# Shaping a nanobody against an ImmA/IrrE family metallo-endopeptidase

The target is an ImmA/IrrE family metallo-endopeptidase from *Schleiferilactobacillus harbinensis*.

Target sequence: MNSDLLDYLLGVAWDNGIGYKLTPMDDDHWLPVYLPTHNLIIINTNWYISQQIPLQLAHEIGHALNGDSEYEYQACFSASSKVENEATRRGLELIIPHVYENIEPCDANYQHFMEALAIPSHYTSMVVGIIDNFFIEREN

Starting nanobody, numbered sequentially along the chain: QVQLVESGGGLVQPRGSLRLSCAASGFTFSTLLYSWYRQAPGKEREMVSTILGIDDETNYSDSVKGRFTISRDNAKNTVYLHMNSLKPEDTAVYYCNALLNGRSPWGQGTQVTVSS

Structure prediction before any mutation:
Amino acid sequence: MNSDLLDYLLGVAWDNGIGYKLTPMDDDHWLPVYLPTHNLIIINTNWYISQQIPLQLAHEIGHALNGDSEYEYQACFSASSKVENEATRRGLELIIPHVYENIEPCDANYQHFMEALAIPSHYTSMVVGIIDNFFIEREN
Amino acid sequence: QVQLVESGGGLVQPRGSLRLSCAASGFTFSTLLYSWYRQAPGKEREMVSTILGIDDETNYSDSVKGRFTISRDNAKNTVYLHMNSLKPEDTAVYYCNALLNGRSPWGQGTQVTVSS
């Protein structure tokens, strides 16, 4: 588990008034969740792919920052997919500046970044776009 | 196969008390959150009370704080809503909801009517 990144993300949650509980669930496939009624994130520290935990936390922070409601969890189509994609985008926008703050563009390796966090490959274009924007903004 | 069955609703006089029950069945118990919601005629469904499965932390809407108490009995796989000091504005269908891993089943509801 990447403890530096996880500590950073917990700090982001704390700074934004978002509660969190990191707890070993009795199923290593128990999904992370954001509970709007409590403004609370719950992360399963027993998750079977521990490298995914930082993005799971960032994703749930994304739900909290986006103001997502609980009945959106029950939507089954594009609306639910859009909400989940925007939560992931918001989470990656927290992670990438932290991870890349001392990395030069010529040393950037998005494939290594995605492997280290076990990020699914269907997010490749999103990840690359956010990294590119980070370097553009840093140079201005 | 996963079921939530509410019971305990009925007609009650103002300032009366009522206990609602929500019996859960058809799944291994790893419920993250139990919730009571209510819906009055012509209104949106609203949260009444919640209880976390991991540590029994509770939350209440402002309209019911101090009057309603949520509790659970894991041995019976049952969640309760103890309603005291009932008012006509508490009249609604009360629904139980459980947040499971990847699923959020609802009960069919139980009617609570507080006479005016």
């Amino acid at each position: 588990m990447n403890s530096d990144l996880l500590d950073y993300l917990l700090g982001v949650a704390w700074d934004n008034g978002i509660g969190y509980k990191l707890t070993p669930m009795d199923d290593d496939h128990w999904l992370p969740v954001y509970l709007p009624t409590h403004n609370l994130i719950i992360i399963n520290t027993n998750w079977y792919i521990s490298q995914q935990i930082p993005l799971q936390l960032a994703h749930e922070i994304g739900h909290a920052l986006n103001g997502d409601s609980e009945y959106e969890y029950q939507a089954c189509f594009s609306a639910s997919s859009k909400v989940e994609n925007e939560a992931t985008r918001r989470g990656l926008e927290l992670i990438i500046p932290h991870v890349y703050e001392n990395i030069e563009p010529c040393d950037a390796n998005y494939q290594h970044f995605m492997e280290a966090l076990a990020i699914p490959s269907h997010y490749t274009s999103m990840v690359v776009g956010i990294i590119d924007n980070f370097f553009i903004e840093r140079e201005n | 196969q996963v079921q939530l069955v509410e019971s305990g609703g009925g007609l009650v006089q103002p300032r009366g008390s009522l206990r609602l029950s929500c019996a859960a069945s058809g799944f291994t118990f790893s419920t993250l959150l139990y919730s009571w919601y209510r819906q009055a005629p012509g209104k949106e469904r609203e949260m009444v009370s919640t209880i976390l499965g991991i540590d029994d932390e509770t939350n209440y809407s402002d309209s019911v704080k101090g009057r309603f108490t949520i509790s659970r009995d894991n041995a019976k796989n049952t969640v309760y809503l103890h309603m005291n000091s009932l008012k006509p504005e508490d009249t609604a269908v009360y629904y139980c909801n459980a947040l499971l891993n990847g699923r959020s089943p609802w009960g069919q509801g139980t009617q609570v009517t507080v006479s005016s």

All structures and binding effects described here come from computation, not experiment.

## 1. Design S30K + N101R

S30K + N101R is predicted to be strongly deleterious. In the starting baseline, S30 in the binder's CDR1 hydrogen-bonds to target D26, while N101 in CDR3 hydrogen-bonds to the backbone of target H29 and L31 and rests against target W30. The variant has no reliable pose, perhaps because long, charged side chains cannot reproduce these short-range bonds.

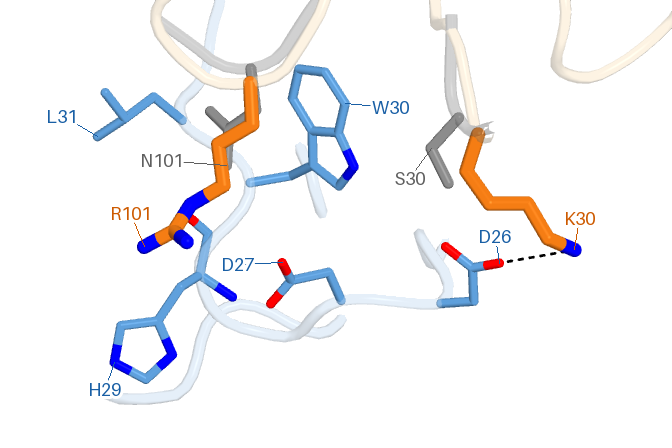
N101R and S30K near target D26, H29, W30 and L31, with old side chains gray, new ones orange and target residues blue. Here and below, any dashes link polar atoms that lie close in one sampled model; the text goes by what most predictions agree on, which may be fewer bonds.

## 2. Design L52I + D56G + S104I

L52I + D56G + S104I underperforms in silico. In CDR2, binder residue 52 moves from target L40 to L35 and H38, and binder I54 reaches target I42. Binder residue 56 remains unengaged, and I104 only grazes target Q74. The likely cost is polar: binder S30 loses its bond to target D26, and binder E57 its salt bridge to target K21.

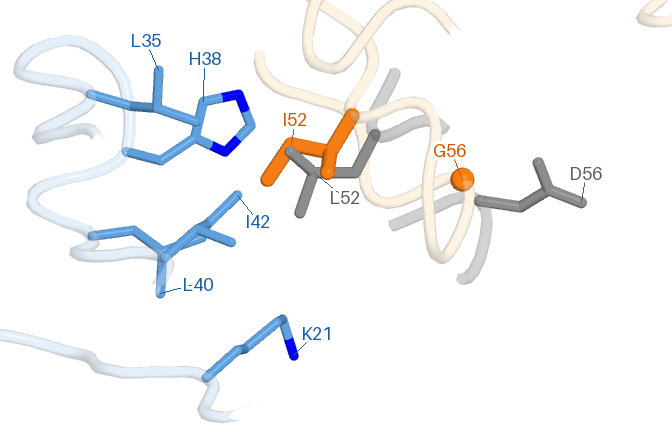
L52I and D56G with target K21, L35, H38, L40 and I42.

## 3. Design D55E + E57S + L99Y

D55E + E57S + L99Y is expected to be a weaker binder. The CDR2 acids D55 and E57 both pair with target K21 in the baseline, but neither replacement does. In CDR3, Y99 lies against target W30, V33 and Y73, where leucine made only light contacts. That added packing apparently cannot repay two lost salt bridges.

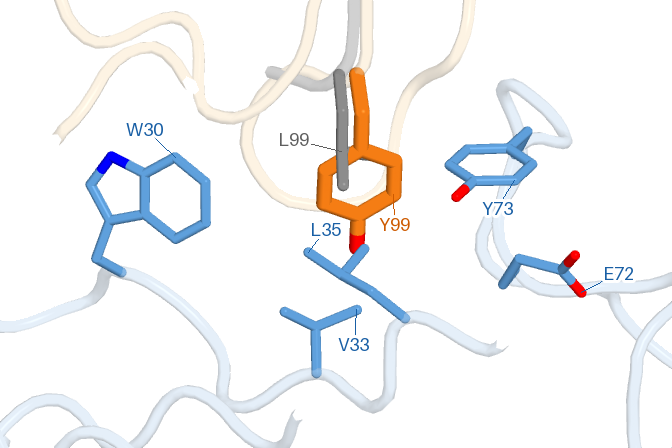
L99Y with target W30, V33, L35, E72 and Y73.

## 4. Design L52F + I54Q + D55E

L52F + I54Q + D55E is predicted to be harmful. The pose shifts, with binder F52 meeting target K21, T23 and I42 instead of L40. Binder residues 54 and 55 both lose target K21, and binder T50 loses its hydrogen bond to target H38. Keeping a negative charge at 55 does not ensure a salt bridge.

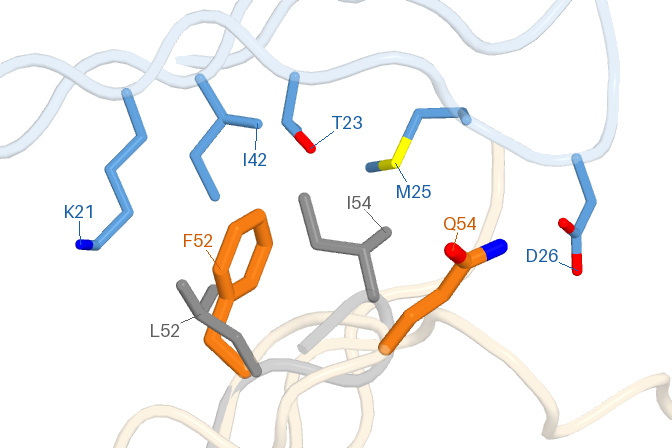
L52F and I54Q near target K21, T23 and I42, with the old binder laid onto the new pose.

## 5. Design S30Y + D55W + N101P

S30Y + D55W + N101P underperforms badly in silico. The mutations replace the binder's polar links to target D26, K21 and the H29 and L31 backbone, and no dependable pose emerges. Proline cannot donate a hydrogen bond and tryptophan cannot form a salt bridge, but the blame cannot be apportioned.

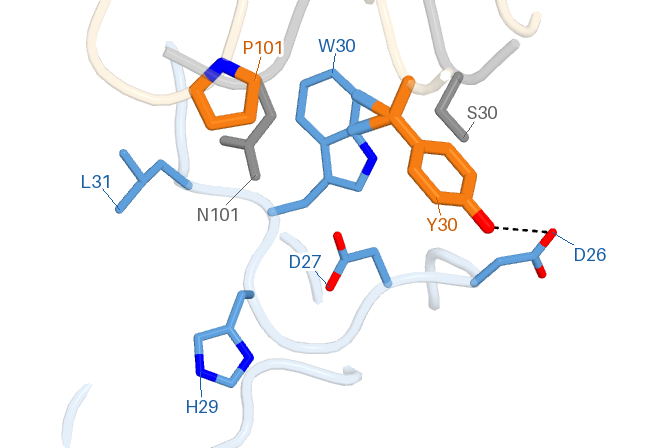
N101P and S30Y with target D26, D27, H29, W30 and L31.

## 6. Design L52W + S104D

L52W + S104D is expected to be a much weaker binder, and its placement is uncertain. In the baseline, binder L52 sits against target L40, while S104 in CDR3 has no lasting contact. Crowding by the large indole is a plausible cause, although the added charge may also matter.

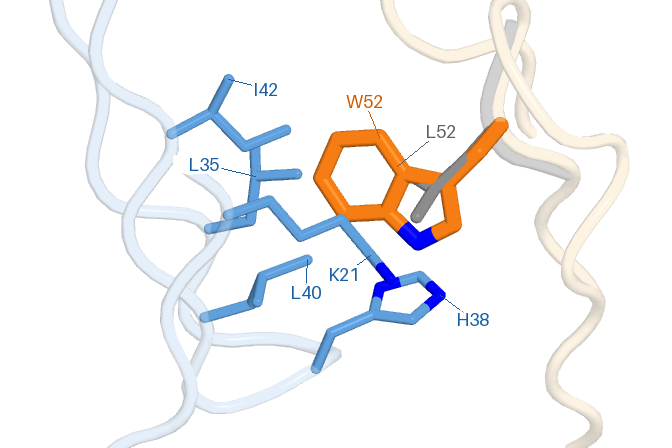
L52W near target L35, H38 and L40, with the variant laid onto the earlier pose.

## 7. Design T31I + L52I

T31I + L52I outperforms in silico and becomes the baseline. Binder I52 again trades target L40 for L35 and H38, while CDR1 residue 31 gives up a faint touch on target W30. Binder I54 moves from target K21 to I42, and binder F29 and E57 gain packing on target D26 and H38, respectively. Unlike in design 2, the polar links survive, suggesting that the benefit of isoleucine depends on its accompanying mutations.

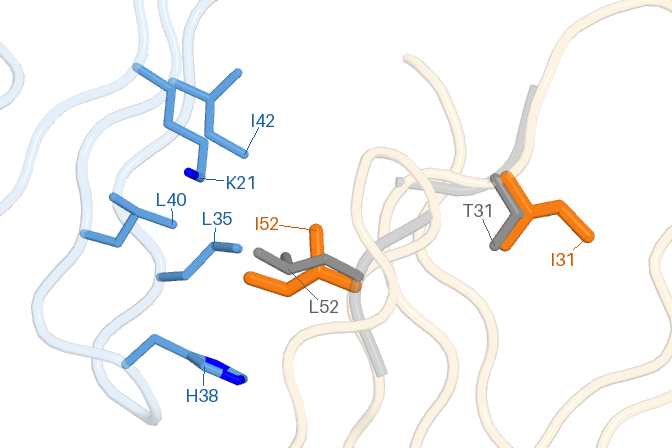
L52I and T31I with target K21, L35, H38, L40 and I42.

## 8. Design F29S + G53V + D55Y

F29S + G53V + D55Y is predicted to be beneficial, and all three mutations join the baseline. Binder Y55 exchanges a salt bridge for packing on target K21 and I42 and a hydrogen bond to target T23. A ring tipped with a hydroxyl suits this mix of nonpolar and polar surfaces.

Tyrosine is the likeliest contributor, though it is not tested alone. Binder V53 makes no steady contact, and S29 sheds most of phenylalanine's packing on target D26, D27 and W30. Binder L32 and I54 also release target V33 and I42, respectively.

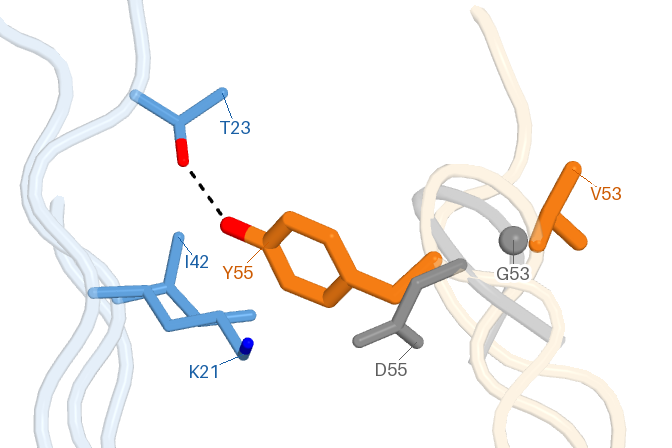
D55Y and G53V with target K21, T23 and I42.

## 9. Design S30Y + L32I + L99G

For S30Y + L32I + L99G, the predicted effect is very harmful. Binder Y30 bonds to target D27 instead of D26, and I32 in CDR1 keeps target W30 but swaps I42 for V33 and L35. Binder G99 makes no lasting contact. The pose shifts, costing binder N59 and N101 their hydrogen bonds to the backbone of target T37 and H29, respectively. New local contacts seem to come at the expense of the overall fit.

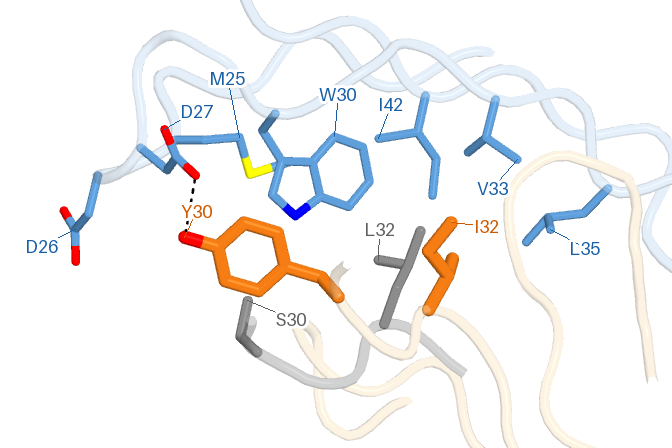
L32I and S30Y near target D26, D27, W30, V33, L35 and I42.

## 10. Design Y55D + S104D

Y55D + S104D is expected to be a weaker binder than the baseline. Binder D55 restores the salt bridge to target K21 but forfeits tyrosine's packing and its bond to target T23. Binder D104 merely brushes target Q74 and A75, as serine did E72. The result fits a preference for tyrosine at 55, with the second mutation clouding the comparison.

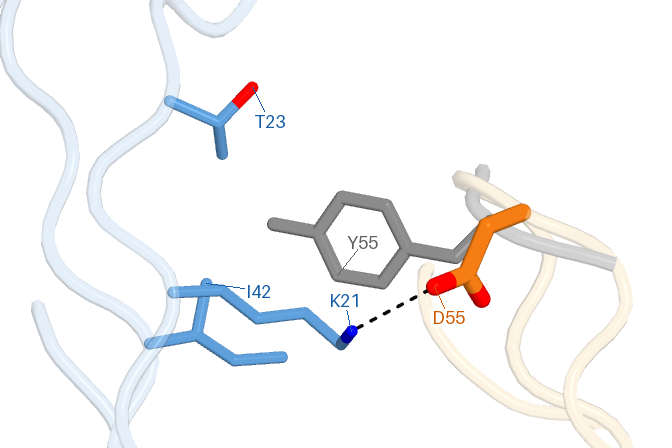
Y55D with target K21, T23 and I42.

## 11. Design L32Y + L99S + G102E

L32Y + L99S + G102E is predicted to be severely deleterious and yields no trustworthy pose. Binder L32 normally packs against target W30 and I42, where tyrosine may be too large. The CDR3 mutations replace slight contacts, from L99 to target V33 and L35 and from G102 to target L31, but could also disturb the loop.

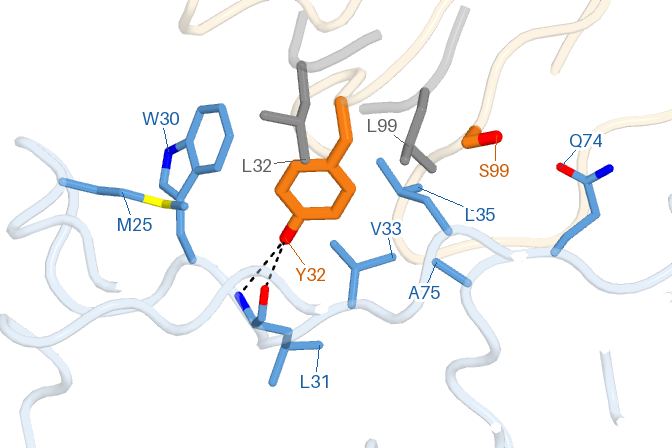
L32Y and L99S near target W30, L31, V33 and L35.

## 12. Design I52L + Y55D

I52L + Y55D underperforms in silico. Binder L52 leaves target L35 and H38 for I42, and D55 finds no steady partner. Binder E57 also loses its salt bridge to target K21. Restoring the original residues therefore does not restore their original contacts, perhaps because the surrounding binder has changed.

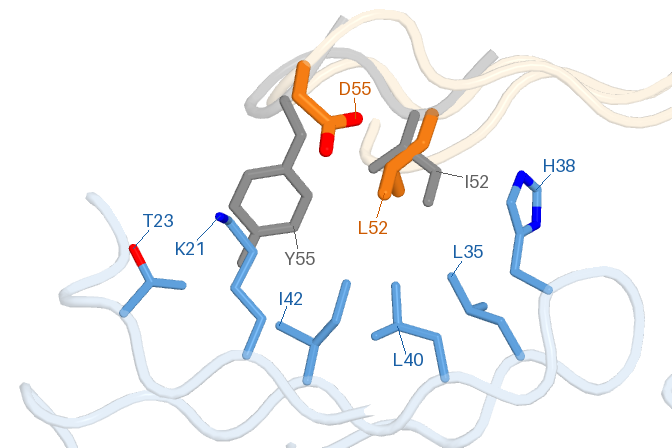
I52L and Y55D with target K21, T23, L35, H38, L40 and I42.

## 13. Design S29P + I52R

S29P + I52R is expected to be a far weaker binder, with no settled pose. Arginine brings a long, charged side chain to the position where binder I52 meets target L35 and H38. Binder S29 only skims target W30, but proline there might distort CDR1.

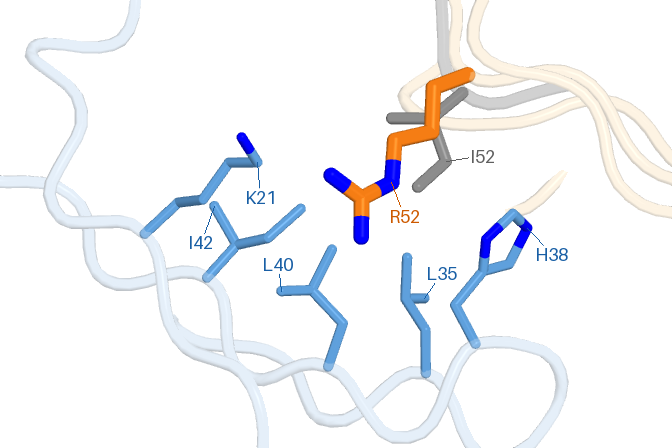
I52R near target L35, H38 and L40, with the variant laid onto the earlier pose.

## 14. Design I54V + L100V

I54V + L100V underperforms by a wide margin in silico. Binder residue 54 keeps a light touch on target T23 but loses one on M25, and CDR3 residue 100 still grazes target W30. Binder Y55 loses its packing on target I42. These small changes do not readily explain so large a drop.

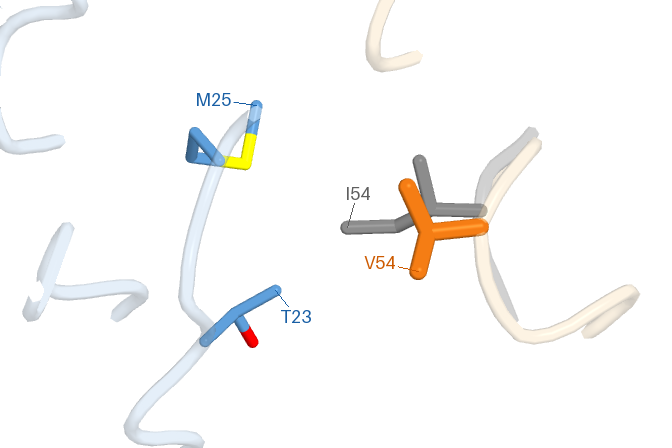
I54V with target T23 and M25.

## 15. Design L32W + I52E + E57W

L32W + I52E + E57W is predicted to be highly harmful, and the complex cannot be modelled reliably. The binder gains bulk where L32 meets target W30 and I42, gains charge beside target L35 and H38, and loses the acid that pairs with target K21. Any of these could be responsible.

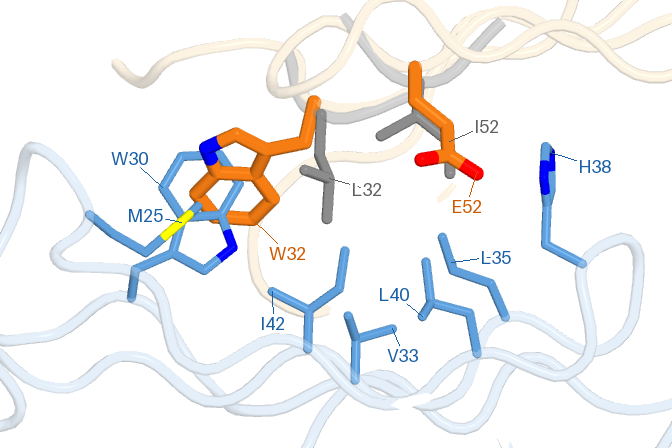
L32W and I52E near target W30, L35, H38 and I42, with the variant laid onto the earlier pose.

## 16. Design I31F + L100I + N101V

I31F + L100I + N101V is predicted to be strongly deleterious, leaving no credible pose. Binder I31 and L100 have little or no target contact in the baseline. Suspicion thus falls on binder V101, whose side chain cannot replace asparagine's hydrogen bonds to the backbone of target H29 and L31.

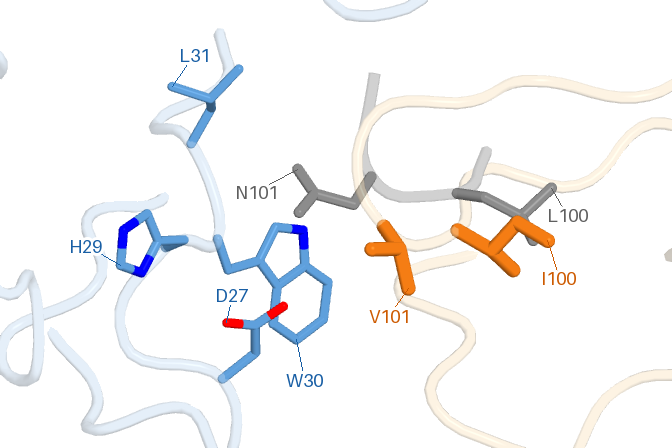
N101V and L100I with target D27, H29, W30 and L31.

## What the target asks of a binder

Design 8 is the best overall, carrying F29S + T31I + L52I + G53V + D55Y. It is expected to be a much stronger binder than the starting nanobody, although its interface is modelled with only moderate confidence.

Final sequence: QVQLVESGGGLVQPRGSLRLSCAASGFTSSILLYSWYRQAPGKEREMVSTIIVIYDETNYSDSVKGRFTISRDNAKNTVYLHMNSLKPEDTAVYYCNALLNGRSPWGQGTQVTVSS

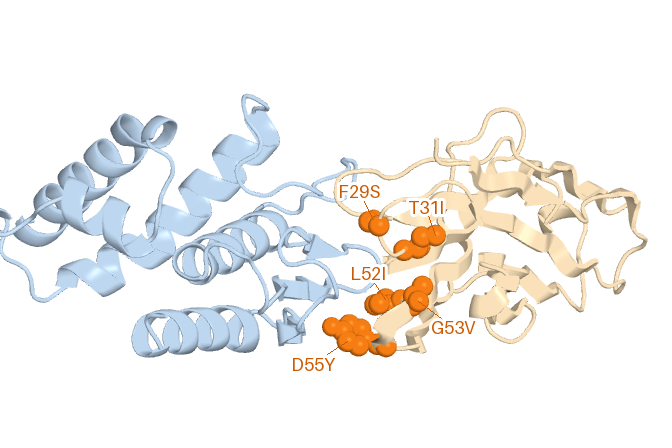
The final complex, with the target pale blue, the binder pale orange and side chains that differ from the start as orange spheres.

The predictions favor compact polar residues at the binder's hydrogen-bonding positions: S30 for target D26, and N101 for the backbone of target H29 and L31. Every design that replaces either fares far worse in silico, though always alongside other mutations. Binder T50 and N59, never mutated, add bonds to target H38 and the T37 backbone.

For packing, the predictions favor medium-sized aliphatic side chains: binder L32 against target W30 and I42, L33 against target L35, and I52 against target L35 and H38. Around target K21, they favor E57 for the salt bridge and Y55 for packing and a hydrogen bond to target T23.

The models argue against aromatic bulk at binder positions 30, 32 and 52, charge at 52, and loss of the amide at 101. They also counsel caution with subtle mutations at lightly contacting positions, since even I54V + L100V carries a large predicted cost.